# Mutating a minibinder against Ribonuclease VapC

The target is Ribonuclease VapC: MILDTNYLIDLFSGKSRAHEKAEDLQRNQEIQRVPVPVLSELEYGAEWVLDEHERRRIRNLSRMYSITRLDEEMAIRAGQLLARADGSAGSETGPDMIDALVASVAETVDERVVTDNVTDFERLGVSVESF

The starting binder is: SKKLRKKAIKILLIFALNVIQNFRRKHKGDVKAKMKLEIEEDHISLKLKIKAGGVEEEIEFTATLEDNGRYRFDIDATEDFEIWLRQ

The predicted pose of the binder on its target:
């Protein structure tokens, strides 16, 4: 399972839907992966508000989850996925480049994305595990 | 509320189990884990001490009740495993 940024935000902020998904993932003993672009998005938010609790949390995610690196093929593929998603339905409210990078990781390892943005990830052509 | 606190404790336990699972994938051998739960008025703490082979980690998970009525969850860890091995 590939964990999206919004799942992690909601999980650590106490949202019940994210907590229910965390229970399901643990019960099923799923391998839980965090792609490195998600770390960048989380750190952006932590830097914006200068939240040292969030910074420590980000730096400890590797204790709970498998951190998945991004390679050259994933980076190139993300550009293709985003362009195709924008071309099929318009770009104003669709997925962004971070979503496309996450989707390219998910496609490469053949795993579902845990997200509340079901439409965006489906437009990127990957399987979704909603919460 | 008592219901919200029970849910927060369950989530702290899930975090600890995720760490144990991830630790087992990284390190071969028998895994030993100890947990200590401390409950305060607006703060819940779960300390996990985990050991396999020569590797030992101590991680603290906290749930802090915020003004909006939800718990914020935090993770802290100790980096000094080599000091423990020398003793």
């Amino acid at each position: 399972m590939i964990l999206d940024t919004n799942y992690l935000i909601d999980l650590f902020s106490g949202k019940s839907r994210a907590h229910e998904k965390a229970e399901d993932l643990q019960r099923n003993q799923e391998i839980q992966r965090v792609p490195v672009p998600v770390l960048s998005e989380l750190e952006y938010g932590a830097e914006w508000v200068l939240d040292e609790h969030e910074r420590r949390r980000i730096r400890n995610l590797s204790r709970m989850y498998s951190i998945t690196r991004l390679d050259e093929e994933m980076a190139i593929r993300a550009g293709q996925l985003l362009a195709r998603a924008d071309g099929s339905a318009g770009s104003e409210t669709g997925p962004d480049m971070i979503d496309a990078l996450v989707a390219s990781v998910a496609e490469t390892v053949d795993e579902r994305v845990v997200t509340d943005n079901v439409t965006d990830f489906e437009r990127l052509g990957v399987s979704v595990e909603s919460f | 509320s008592k219901k919200l606190r029970k849910k927060a404790i369950k989530i702290l336990l899930i975090f600890a189990l995720n760490v144990i699972q991830n630790f087992r994938r990284k390190h071969k051998g028998d895994v030993k884990a100890k947990m200590k739960l401390e409950i305060e008025e607006d703060h819940i703490s779960l300390k996990l001490k985990i050991k396999a082979g020569g590797v030992e980690e101590e991680i603290e998970f906290t749930a802090t009740l915020e003004d909006n009525g939800r718990y914020r969850f935090d993770i802290d860890a100790t980096e000094d495993f080599e000091i423990w091995l020398r003793q």

Every structure and outcome here is a computational prediction, untested by experiment.

Candidate 1. I14V/V19S is likely an improvement. Both positions lie on the binder's first helix. The smaller V14 still rests against target A22, E23 and Q26. S19 trades valine's packing on target R63 and M64 for a hydrogen bond to the R63 backbone. Either mutation could be responsible, and both enter the working design.

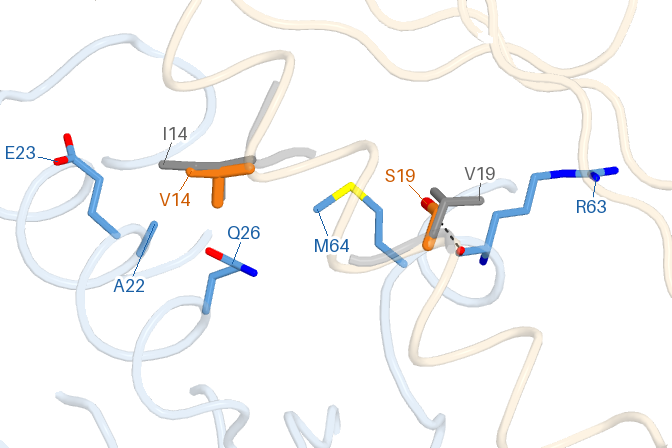
I14V/V19S near target A22, E23, Q26, R63 and M64, with old side chains gray, new ones orange and target residues blue. Each close-up shows one of several predicted models, with close polar atoms joined by dashes; a bond that most other predictions lack is treated as absent in the text.

Candidate 2. The S19A/F73A variant's predicted affinity increases. A19 gives up the new hydrogen bond and packs on target M64. On the binder's fourth strand, A73 keeps its backbone bonds to target F12 and R57 but leaves G14 and H19. Binder K7 now reaches target S16 and H19, perhaps helped by the ring's removal. Both mutations carry forward.

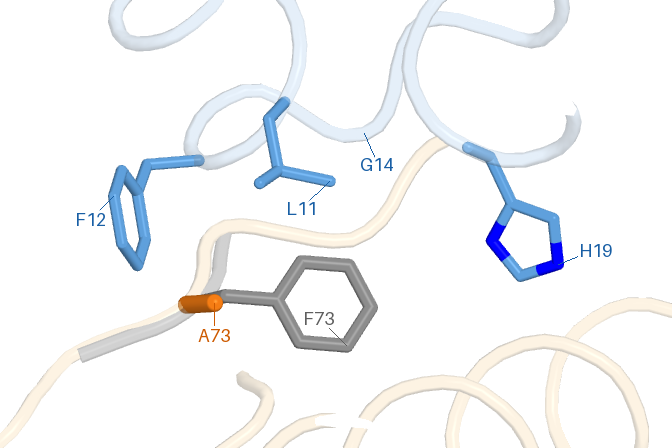
F73A beside target L11, F12, G14 and H19.

Candidate 3. Carrying E57L/D76N, the binder is predicted to fall far short of the working design. Binder E57, on the third strand, and D76, on the fourth, formed salt bridges with target R63 and R56. Neither neutral replacement holds a steady contact, and the pose shifts, suggesting that these arginines help anchor the binder.

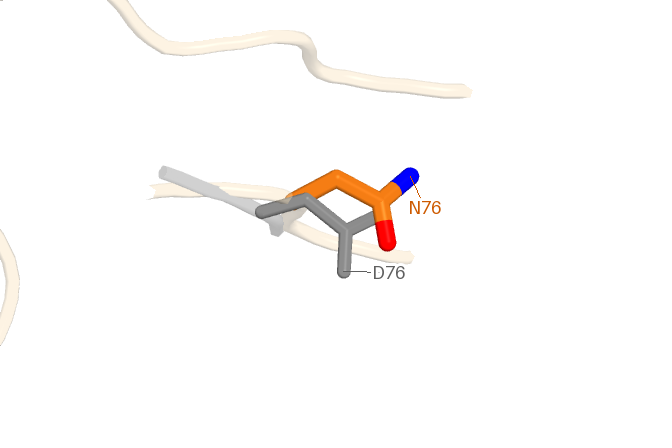
D76N, with the old binder laid onto the new pose and no target residue close enough to draw.

Candidate 4. I11L/A73E is likely a large setback. On the first helix, the new leucine keeps target H19 but loses target L11. E73 loses both packing and a backbone bond with target F12. A charged side chain may sit poorly against that nonpolar ring.

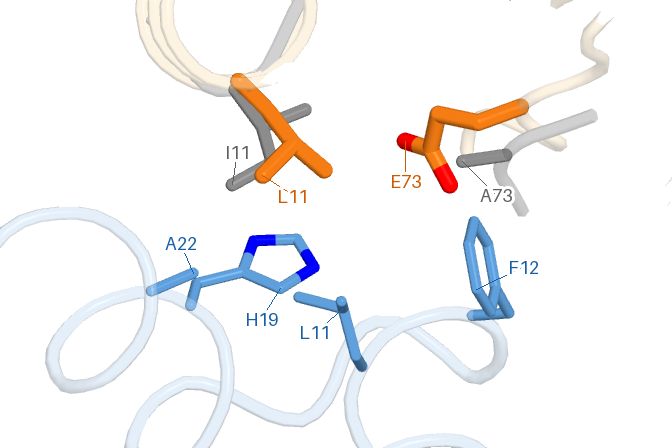
I11L/A73E near target L11, F12, H19 and A22.

Candidate 5. The N22S/Y71F variant's predicted affinity drops. Binder N22, on the first helix, bonded to the backbone of target S62 and Y65, whereas the shorter serine only touches M64. On the fourth strand, F71 lacks the hydroxyl and loses tyrosine's hydrogen bond to target H19. Either loss could matter.

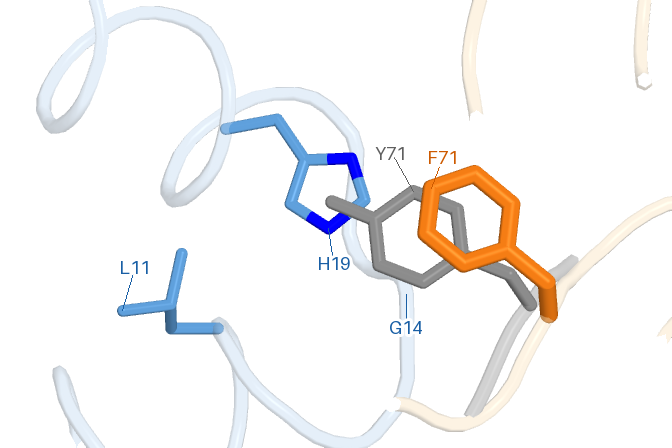
Y71F beside target L11, G14 and H19.

Candidate 6. With K7V/I75L, the binder is expected to trail the working design by a wide margin. V7 cannot make lysine's hydrogen bond to target S16 and only grazes H19. On the fourth strand, L75 gains target M64 but loses F12, R57 and a backbone bond to N60. Binder Y71 also leaves target G14, suggesting a loosened strand.

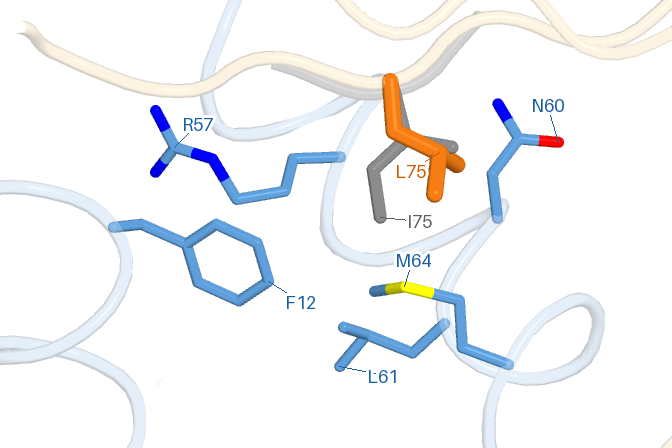
I75L among target F12, R57, N60, L61 and M64.

Candidate 7. F15M/K26R is likely a setback. On the first helix, M15 touches the same target residues as phenylalanine (L11, F12 and M64), though a flexible chain may fill this hydrophobic patch less well. Farther along, R26 keeps the positive charge but loses lysine's hydrogen bond to the target S62 backbone.

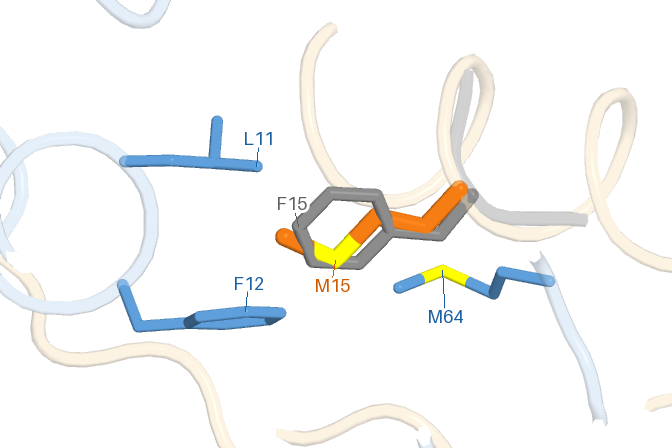
F15M against target L11, F12 and M64.

Candidate 8. The E57G/Y71H variant's computed affinity falls sharply. Glycine removes the packing and salt bridge with target R63, and may make the third strand floppier. H71 still lies against target G14 and H19 but no longer hydrogen bonds to H19. Both losses echo earlier candidates.

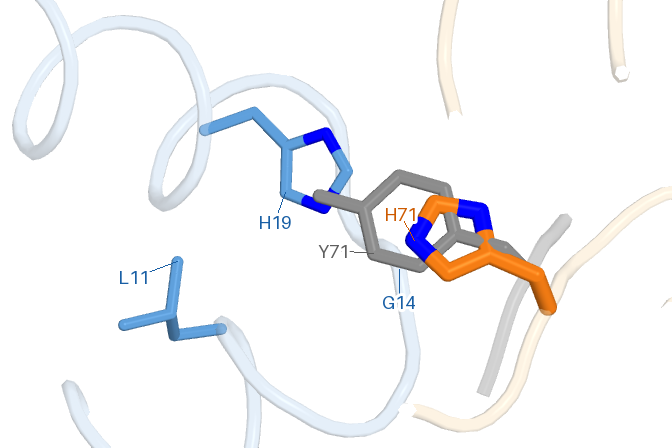
Y71H beside target L11, G14 and H19.

Candidate 9. A binder bearing Y71E/A73E is predicted to underperform the working design. Neither glutamate keeps a steady target contact, so the backbone bonds to G14, F12 and R57 disappear, and the pose shifts. This stretch of strand seems poorly suited to negative charges.

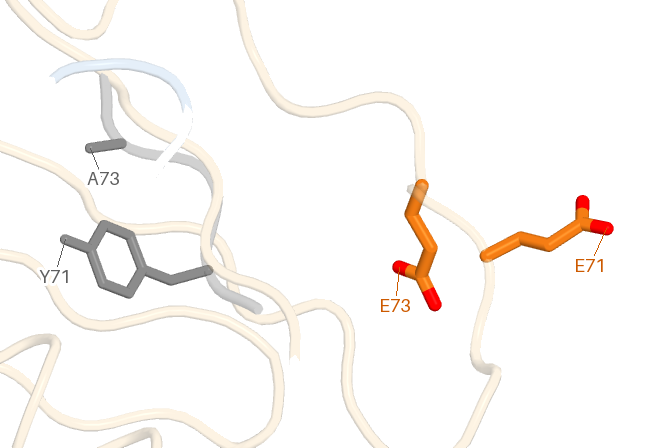
Y71E/A73E, with the old binder laid onto the new pose and no target residue near enough to draw.

Candidate 10. K10S/F15W is likely a major setback. On the first helix, K10 only brushed the target, while S10 hydrogen bonds to its E23. W15 keeps target F12 and M64 but loses L11. The larger ring may fit the patch badly, though the contacts alone do not explain so large a drop.

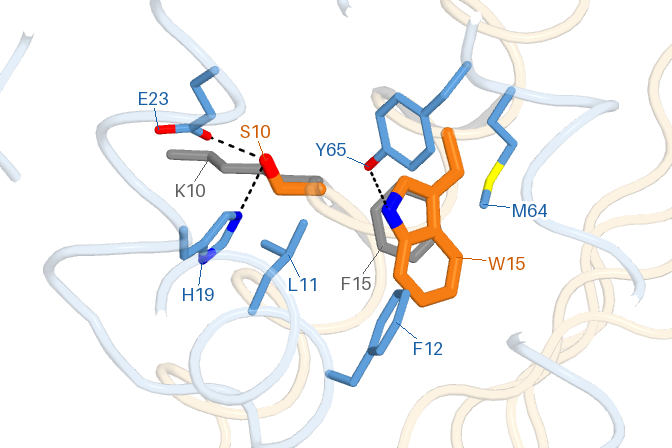
K10S/F15W near target L11, F12, H19, E23, M64 and Y65.

Candidate 11. The L17K/R70L variant's predicted affinity holds about steady. K17, on the first helix, packs on target Q26 as leucine did. On the fourth strand, L70 removes a positive charge beside target K15 but loses contact with G14, and binder K7 releases target S16 and H19. Gains and losses may cancel, and the working design stays.

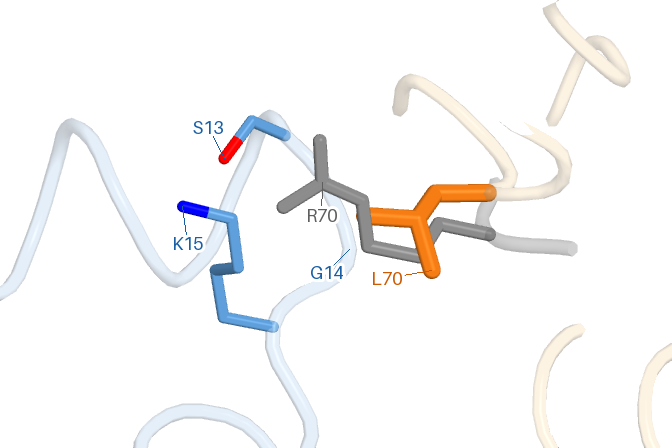
R70L beside target S13, G14 and K15.

Candidate 12. Given R72K/D76H, the binder is expected to bind less well than the working design. On the fourth strand, R72 hardly met the target, while K72 forms a salt bridge with its D51 but sits near the like-charged R57. H76 replaces the salt bridge to target R56 with packing and a hydrogen bond, possibly a weaker substitute.

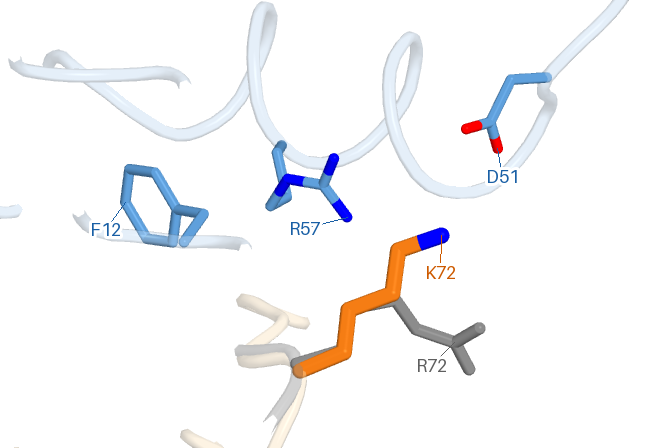
R72K near target F12, D51 and R57.

Candidate 13. D74L/A77T is likely a wash. On the fourth strand, L74 keeps the packing on target H53 but forfeits the salt bridge to R57. T77, like alanine, only skims target N60 and R63. The lost bridge looks dispensable, although a new one between binder R72 and target D51 may compensate.

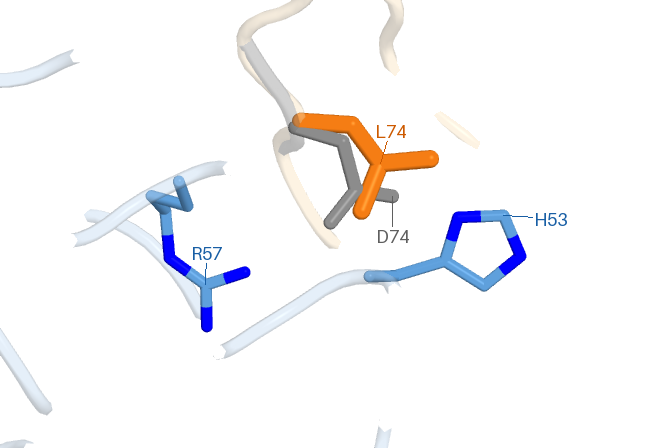
D74L beside target H53 and R57.

Candidate 14. The D74Q/D76E variant's modelled affinity is roughly maintained. Q74 packs on target H53 and hydrogen bonds to R57, while the longer E76 preserves the salt bridge to R56. Charge thus appears to matter more than length at binder position 76. Neither mutation is kept.

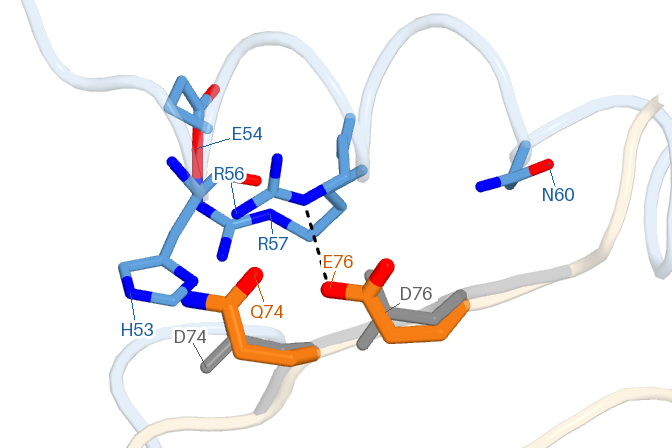
D74Q/D76E near target H53, E54, R56, R57 and N60.

Candidate 15. The binder with K26M/D74P is predicted to lag far behind the working design. M26 loses the hydrogen bond to target S62, P74 loses H53 and R57, and binder Y71 no longer bonds to target G14. Since leucine and glutamine were tolerated at position 74, proline, with its rigid ring and missing amide hydrogen, may be distorting the strand.

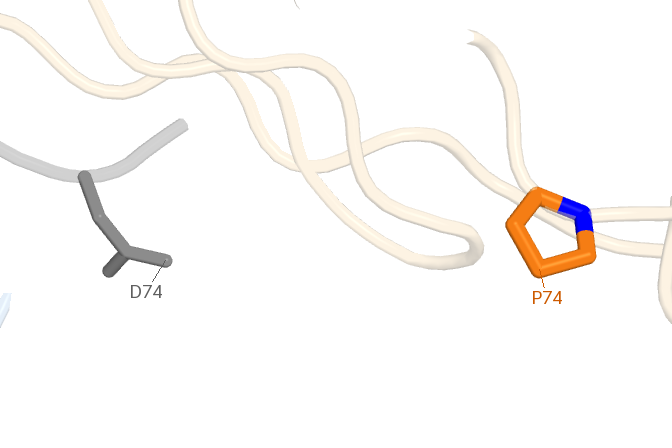
D74P, with the old binder laid onto the new pose and no target residue within drawing range.

Candidate 16. N18Q/D80W is likely a step back. On the first helix, Q18 keeps the hydrogen bond to target Q32 and adds one to the M64 backbone. On the second helix, D80 grazed target N60 and R63, while W80 finds no steady partner. Binder K7 and I11 lose contacts, so the longer glutamine may nudge the first helix, but the cause is unclear.

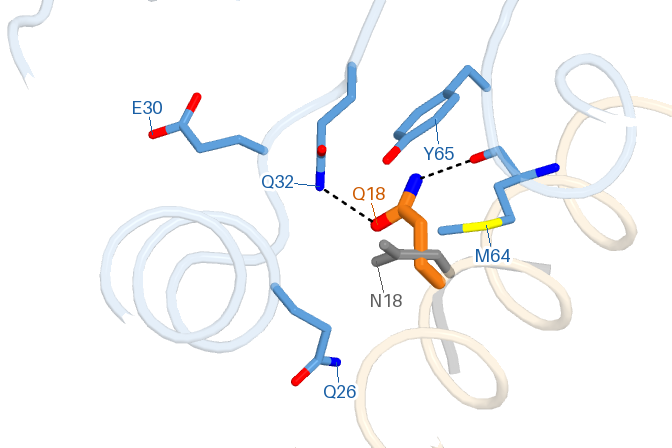
N18Q among target Q26, E30, Q32, M64 and Y65.

The best predicted design is candidate 2, which differs from the start by I14V/V19A/F73A: SKKLRKKAIKILLVFALNAIQNFRRKHKGDVKAKMKLEIEEDHISLKLKIKAGGVEEEIEFTATLEDNGRYRADIDATEDFEIWLRQ

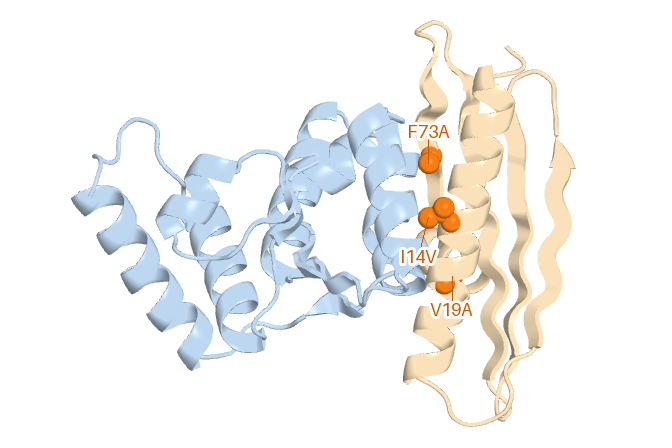
The final complex, with the target pale blue, the binder pale orange and side chains that differ from the start as orange spheres.

So what does this target want? Mutations came in pairs, so individual preferences are inferences. On the binder's first helix, the predictions favor I11 and F15 against the hydrophobic patch of target L11, F12 and M64, with compact residues at 14 and 19. They also favor hydrogen bond donors of the right reach: binder N18 for target Q32, and N22 and K26 for the backbone around target S62.

On the fourth strand, they favor tyrosine at 71, alanine at 73 and isoleucine at 75, whose backbones bond to target G14, F12, R57 and N60. Acidic residues at binder positions 57 and 76 suit target R63 and R56, while positions 17, 70, 74 and 77 look more forgiving. The predictions argue against neutralizing those two acids, replacing F15 or Y71, and putting glutamate at 73 or proline at 74.